# Editing a minibinder against an AbiEii/AbiGii toxin family protein

The target is a nucleotidyl transferase of the AbiEii/AbiGii toxin family, from Bacteroidota.

Target sequence: PKFNTVIDLMPFGEIEEKFTVNFNQRNTYLHVLGLTEVLQEQETIKIEEKSVQIPSLPGMVILKLIAWSDRPEDRGNDLYDILRIIEHYFDLNFNEIVEHHFDTFPDDDKLDQFKIAARVLGRKASKFLNVSKAINDRILKTINENVVNVEKSAIAKQWIRDKDWDLKYAVEILEELKKGLAEIK

Starting binder: DVDEDLLSPEDRRKLHPRQDMDAVIAEFAKEDPNYTFETLQEEHARGILQIAIDSYLNDGIPMKIS

The predicted pose of the binder on its target:
Amino acid sequence: PKFNTVIDLMPFGEIEEKFTVNFNQRNTYLHVLGLTEVLQEQETIKIEEKSVQIPSLPGMVILKLIAWSDRPEDRGNDLYDILRIIEHYFDLNFNEIVEHHFDTFPDDDKLDQFKIAARVLGRKASKFLNVSKAINDRILKTINENVVNVEKSAIAKQWIRDKDWDLKYAVEILEELKKGLAEIK
Amino acid sequence: DVDEDLLSPEDRRKLHPRQDMDAVIAEFAKEDPNYTFETLQEEHARGILQIAIDSYLNDGIPMKIS
Repeated sequence: PKFNTVIDLMPFGEIEEKFTVNFNQRNTYLHVLGLTEVLQEQETIKIEEKSVQIPSLPGMVILKLIAWSDRPEDRGNDLYDILRIIEHYFDLNFNEIVEHHFDTFPDDDKLDQFKIAARVLGRKASKFLNVSKAINDRILKTINENVVNVEKSAIAKQWIRDKDWDLKYAVEILEELKKGLAEIK
Repeated sequence: DVDEDLLSPEDRRKLHPRQDMDAVIAEFAKEDPNYTFETLQEEHARGILQIAIDSYLNDGIPMKIS
């Protein structure tokens, strides 16, 4: 099965209690950086009979890019999480992508769901860059540093350790994210 | 089924990704007849839930379960 057993090991009530404590302890820091607005936009995912509210997936990408950029040597898992979000995004949001983002589809038969996902994620995350100059400057600097020289992209290098992509393709995924961030959609 | 000859060229192209998705689901349905588009999406949602749980536990990124 695709899903691991972590959920089965922790009761949902215990997760809610930890969420409340952690959020309160970090609220001042997140407000100073302008991340509170990112955290307030939520998505609901449904699994069986339960509803789970999380920050939006584009918001999660922003949060994880910022966290990684603060401590790149310690936070490689943030990059892995972004990769996994990209891998799930197309199929999970298929109807919306086809209905509202069809212009991201190629004109030929070479559909690339990961590039489409990255571009749509960027489009949806761009609002967060418009609300906070600090977030805008940090995200654009991080992405630009990681696309300008393929051979030195720390993000792409981490991604190819976890997924069977070549380095150039991994940078192309990041370029699609950048393209989406620059679009008004 | 929609009559493709009655659609604009743009609308015809929009059917292609849906047909590709249906073919993927049909392959899984050969081994599990109850496999549907909703099954595929639930598997992806469980993957996202795992990321969210890890993010909450390791980094304090909020989540709420009801």

Every structure and binding outcome here is computed, and nothing has been measured.

## Trial 1: R46L and I61M

Binder R46 packs against target F3 and I47 and salt-bridges E48, while loop residue I61 touches target P55 and L63. Would R46L with I61M bind better or worse than the starting design?

Result: Far worse, by prediction, so the start remains the incumbent, the best design so far. No reliable pose emerges. Losing the salt bridge may contribute.

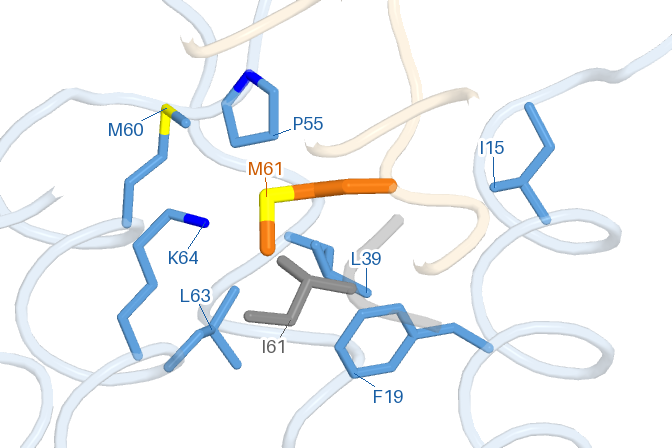
I61M near target P55 and L63, with old side chains gray, new ones orange and target residues blue. The close-ups each come from a single predicted structure, whose polar contacts are dashed; some don't hold up in repeat predictions, and the text doesn't count them.

## Trial 2: D20R and M63F

Binder D20, in helix 1, has no steady contact, and loop residue M63 grazes target I15 and V52 through I54. What is the predicted consequence of D20R with M63F?

Result: Probably stronger engagement, and both edits join the incumbent. R20 reaches target L111 and hydrogen-bonds to Q113, while F63 packs against target I54. Longer reach and firmer hydrophobic packing could each help.

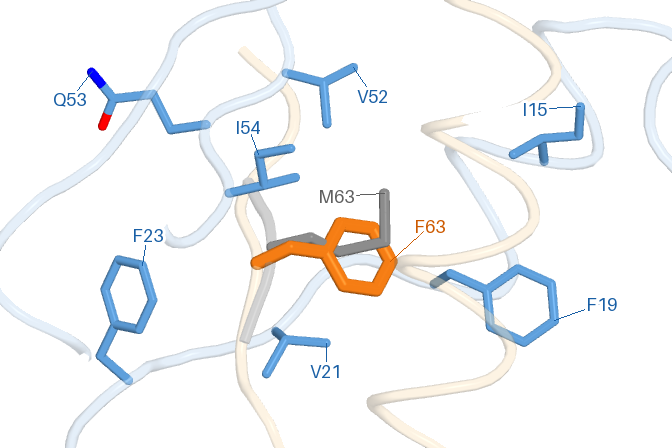
M63F near target I15, F19 and I54.

## Trial 3: E43F and L49R

In binder helix 2, E43 brushes target P1 and F3, and L49 rests on target I47 and V52. Does E43F with L49R leave binding intact?

Result: Yes, predicted binding is essentially untouched, and the incumbent stays. F43 only grazes target H88. R49 keeps leucine's partners, perhaps through its hydrocarbon stem.

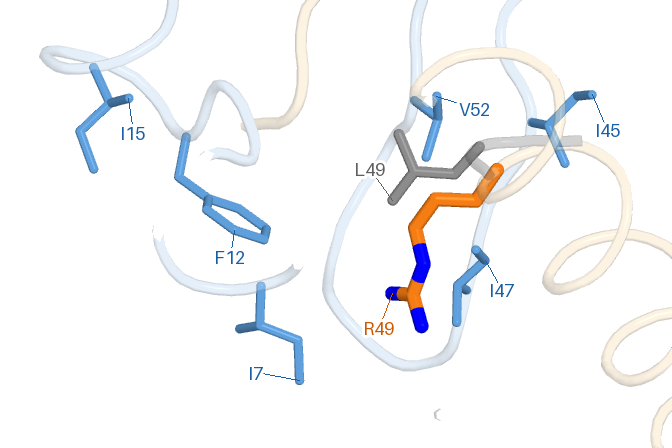
L49R near target I47 and V52.

## Trial 4: N58Q and D59Q

Binder N58 hydrogen-bonds through its backbone to target R75. Binder D59 salt-bridges target K64 and R75 but lies near acidic D78 and D81. Is binding enhanced by N58Q with D59Q?

Result: No, it is modelled as essentially unaltered, and neither edit is kept. Q58 touches target N77, while Q59 hydrogen-bonds to target K64 and D78 and leans on R75. Lost attraction and relieved repulsion may cancel.

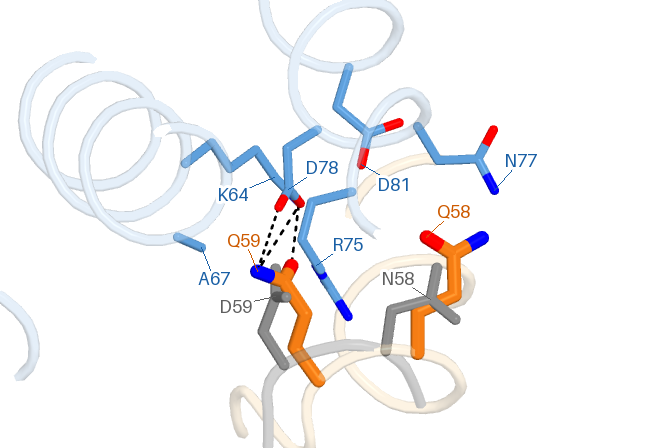
N58Q and D59Q near target K64, R75, N77 and D78.

## Trial 5: E43M and L49M

Binder E43 skims target P1 and F3, and L49 covers target I47 and V52. How does E43M with L49M fare against the incumbent?

Result: About equally in the prediction, so the incumbent holds. M43 finds no steady partner. Flexible, hydrophobic M49 adds target I45 without evident benefit.

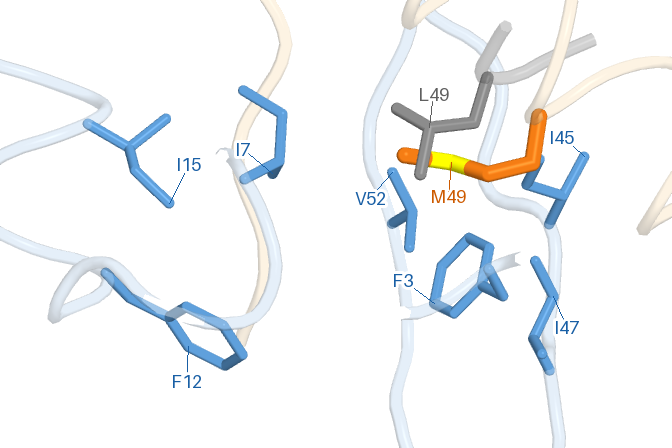
L49M near target I45, I47 and V52.

## Trial 6: K14I and P62I

Binder K14, in helix 1, lies against target V98 and F102 and salt-bridges E99. Loop residue P62 scarcely meets target P55. Would K14I with P62I bind better or worse?

Result: Far worse, as modelled, and both are dropped. I14 keeps the packing but loses the salt bridge, and binder P17 leaves target V98 and F102. I62 reaches target F19 and F23, yet removing proline may loosen the loop.

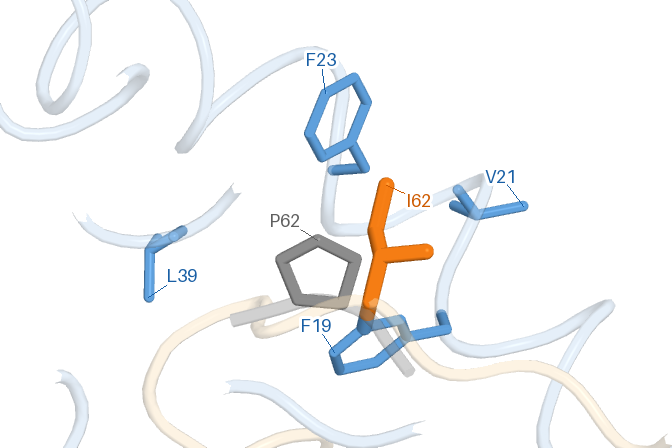
P62I near target F19 and F23.

## Trial 7: R20L and E42P

Binder R20 contacts target L111 and Q113. E42, in helix 2, hydrogen-bonds to the backbone of target E48 despite their like charges. What should R20L with E42P do to engagement?

Result: Probably weaken it, so the incumbent stays. The pose shifts, with L20 grazing target I7 and P42 grazing target K46 and I47. Helix 1 loses contacts with target V98, E99 and F102. Either the missing arginine or proline's strain on a helix could be responsible.

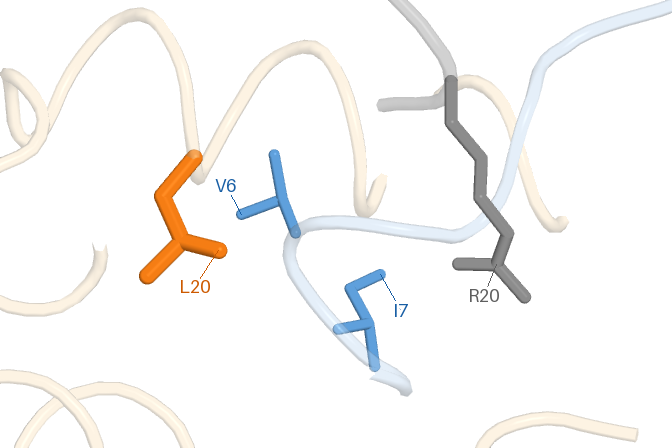
R20L near target V6 and I7, with the old binder laid onto the new pose.

## Trial 8: I53V and K64S

Binder I53, in helix 2, has no steady partner, and strand residue K64 pairs backbone to backbone with target Q53. Does I53V with K64S leave binding intact?

Result: Yes, essentially untouched by prediction, and neither edit is kept. V53 meets target F19. S64 preserves the pairing, which plausibly needs no particular side chain.

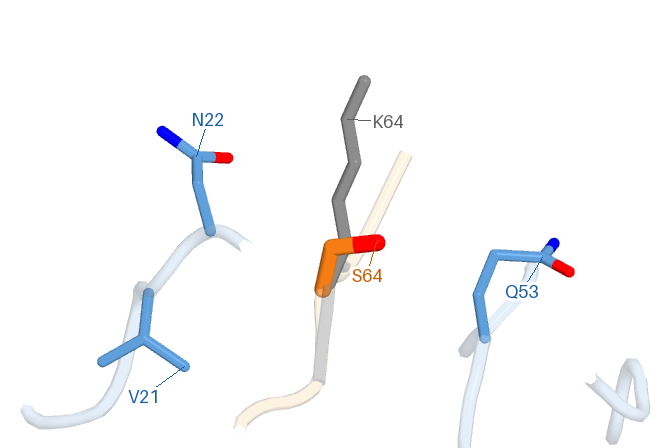
K64S near target V21, N22 and Q53.

## Trial 9: P62I and F63R

In the binder loop, P62 brushes target P55 and F63 sits against target I54. Is binding enhanced by P62I with F63R?

Result: No, predicted binding is diminished, and both are discarded. I62 packs against target P55 and M60, while R63 only skims target Q42, Q53 and P55. Binder K64 and S66 lose their backbone pairing with target Q53 and S51, suggesting that this loop positions the strand.

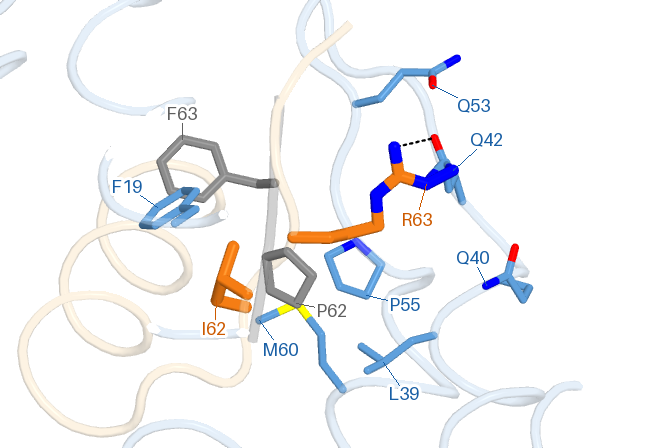
P62I and F63R near target Q42, Q53, P55 and M60.

## Trial 10: L40M and L49F

In binder helix 2, L40 touches target D91, and L49 touches target I47 and V52. How does L40M with L49F compare with the incumbent?

Result: It is expected to fare about equally, so the incumbent remains. M40 retains target D91, and F49 extends to target I7 and F12. This hydrophobic patch seems to accept a ring without rewarding it.

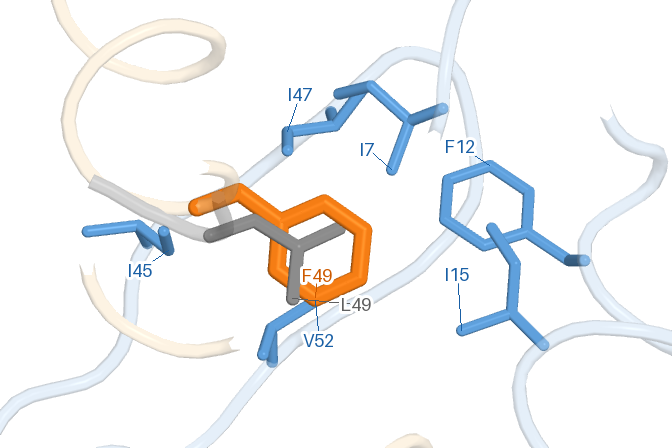
L49F near target I7, F12, I47 and V52.

## Trial 11: H44F and F63L

Binder H44, in helix 2, nestles against target H88, D91 and L92, hydrogen-bonding to H88 and D91. Binder F63 contacts target I54. Would H44F with F63L bind better or worse?

Result: Far worse, by prediction, and neither is kept. F44 touches target F3, H88 and D91, while L63 trades target I54 for F19 and F23. Phenylalanine cannot make histidine's hydrogen bonds, a likely cost, though the loop edit may share the blame.

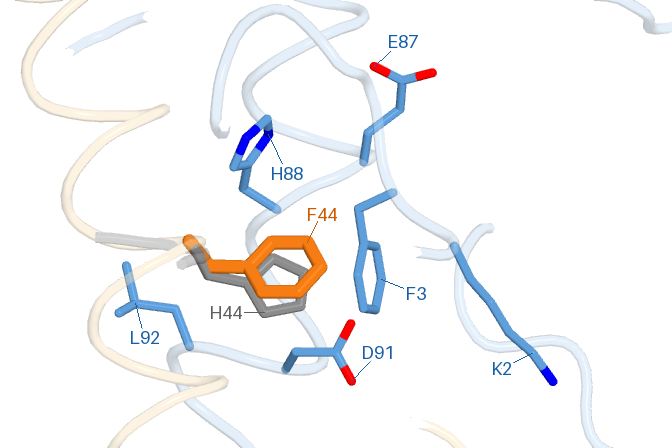
H44F near target F3, H88, D91 and L92.

## Trial 12: E43R and I51L

Binder E43 grazes target P1 and F3, while I51, in the same helix, packs against target D81, R84 and I85. What consequence is predicted for E43R with I51L?

Result: Probably no change in engagement, leaving the incumbent in place. R43 has no steady contact. L51 keeps isoleucine's partners, as suits a side chain of similar size and chemistry.

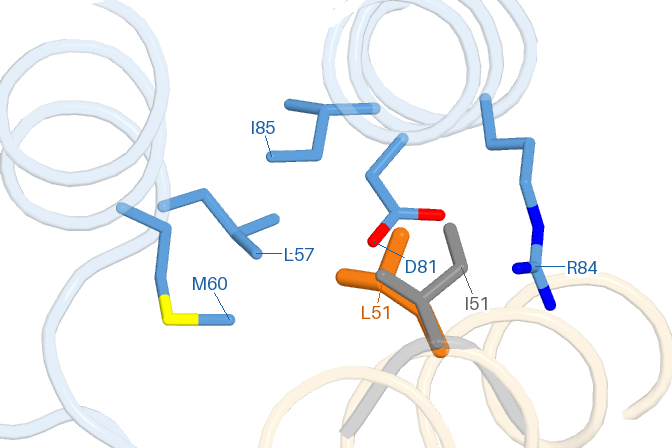
I51L near target D81, R84 and I85, with the old binder laid onto the new pose.

## Trial 13: M21K and G47P

Binder M21, in helix 1, rests on target D91 and F94. G47, in the middle of helix 2, brushes target H88. Does M21K with G47P leave binding intact?

Result: No, it greatly impairs predicted binding, and the pair is dropped. K21 touches target F94 and P47 presses on target H88, while helix 1 loses contacts with target V98, E99 and D109. Proline lacks a backbone NH and may distort helix 2.

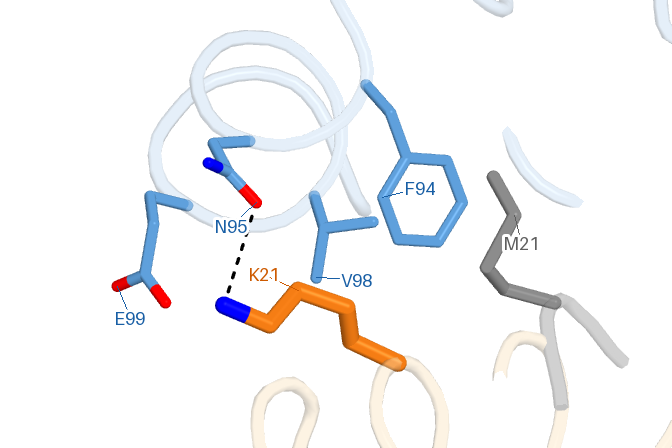
M21K near target F94, N95, V98 and E99, with the old binder laid onto the new pose.

## Trial 14: P17W and M21K

In binder helix 1, P17 packs against target F94, V98, F102 and F105, and M21 against target D91 and F94. Is binding enhanced by P17W with M21K?

Result: Yes, predicted binding is enhanced, and both edits join the incumbent. W17 spreads across target F102, F105, P106, D109 and L111. K21 keeps target F94 and salt-bridges D91. A broad ring and a complementary charge could both contribute. M21K's presence here points to G47P as the likelier problem in trial 13.

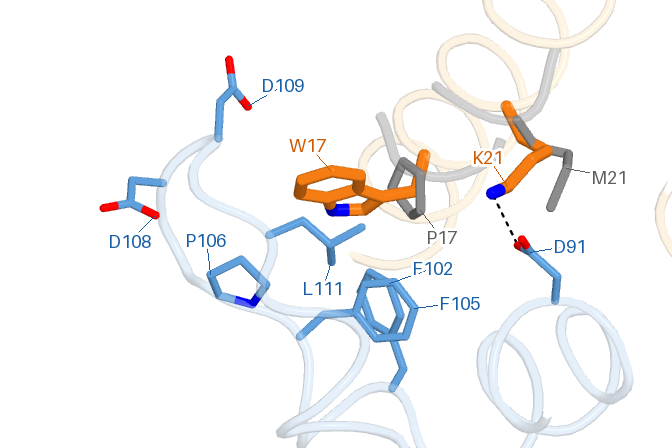
P17W and M21K near target D91, F102, F105, P106 and L111.

## Trial 15: L40V and R46F

Binder L40 touches target D91, and R46 lies against target I47 while salt-bridging E48. How does L40V with R46F fare against the incumbent?

Result: It fares worse in the prediction, so the incumbent stands. The shorter V40 loses steady contact, and F46 keeps target I47 without the salt bridge. As in trial 1, losing arginine may matter, though neither trial isolates it.

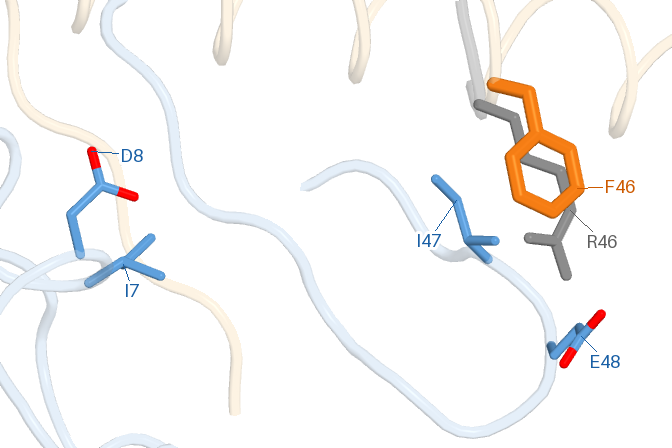
R46F near target I47 and E48.

## What this target wants from a binder

The best design comes from trial 14 and carries P17W, D20R, M21K and M63F. Its modelled interface is confident, and it is predicted to bind far better than the start.

Final binder: DVDEDLLSPEDRRKLHWRQRKDAVIAEFAKEDPNYTFETLQEEHARGILQIAIDSYLNDGIPFKIS

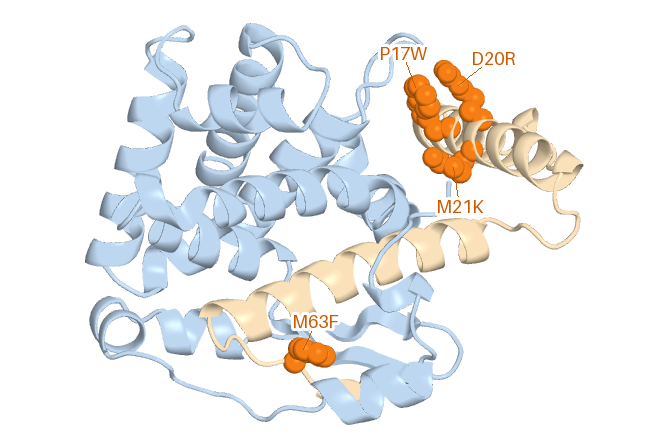
The final complex, with the target pale blue, the binder pale orange and side chains that differ from the start as orange spheres.

Because edits came in pairs, preferences at single positions are inferences. In binder helix 1, the predictions favor a large aromatic at 17 against target F102 and F105. Around it they favor positive charges, with K14, R20 and K21 meeting target E99, D109 and D91 respectively.

In helix 2, they favor hydrogen-bonding H44 beside target H88 and D91, and R46 beside target E48. Hydrophobic side chains at binder 48 and 51 cover the area around target I85. Binder positions 43 and 49 tolerate varied substitutions without predicted gain.

Beyond the helices, they favor binder P62, an aromatic at 63 against target I54, and backbone pairing from binder 64 and 66 to target Q53 and S51.

The predictions argue against putting proline into helix 2, removing it from position 62, or replacing the polar side chains at binder 14, 20, 44 and 46 with hydrophobic ones.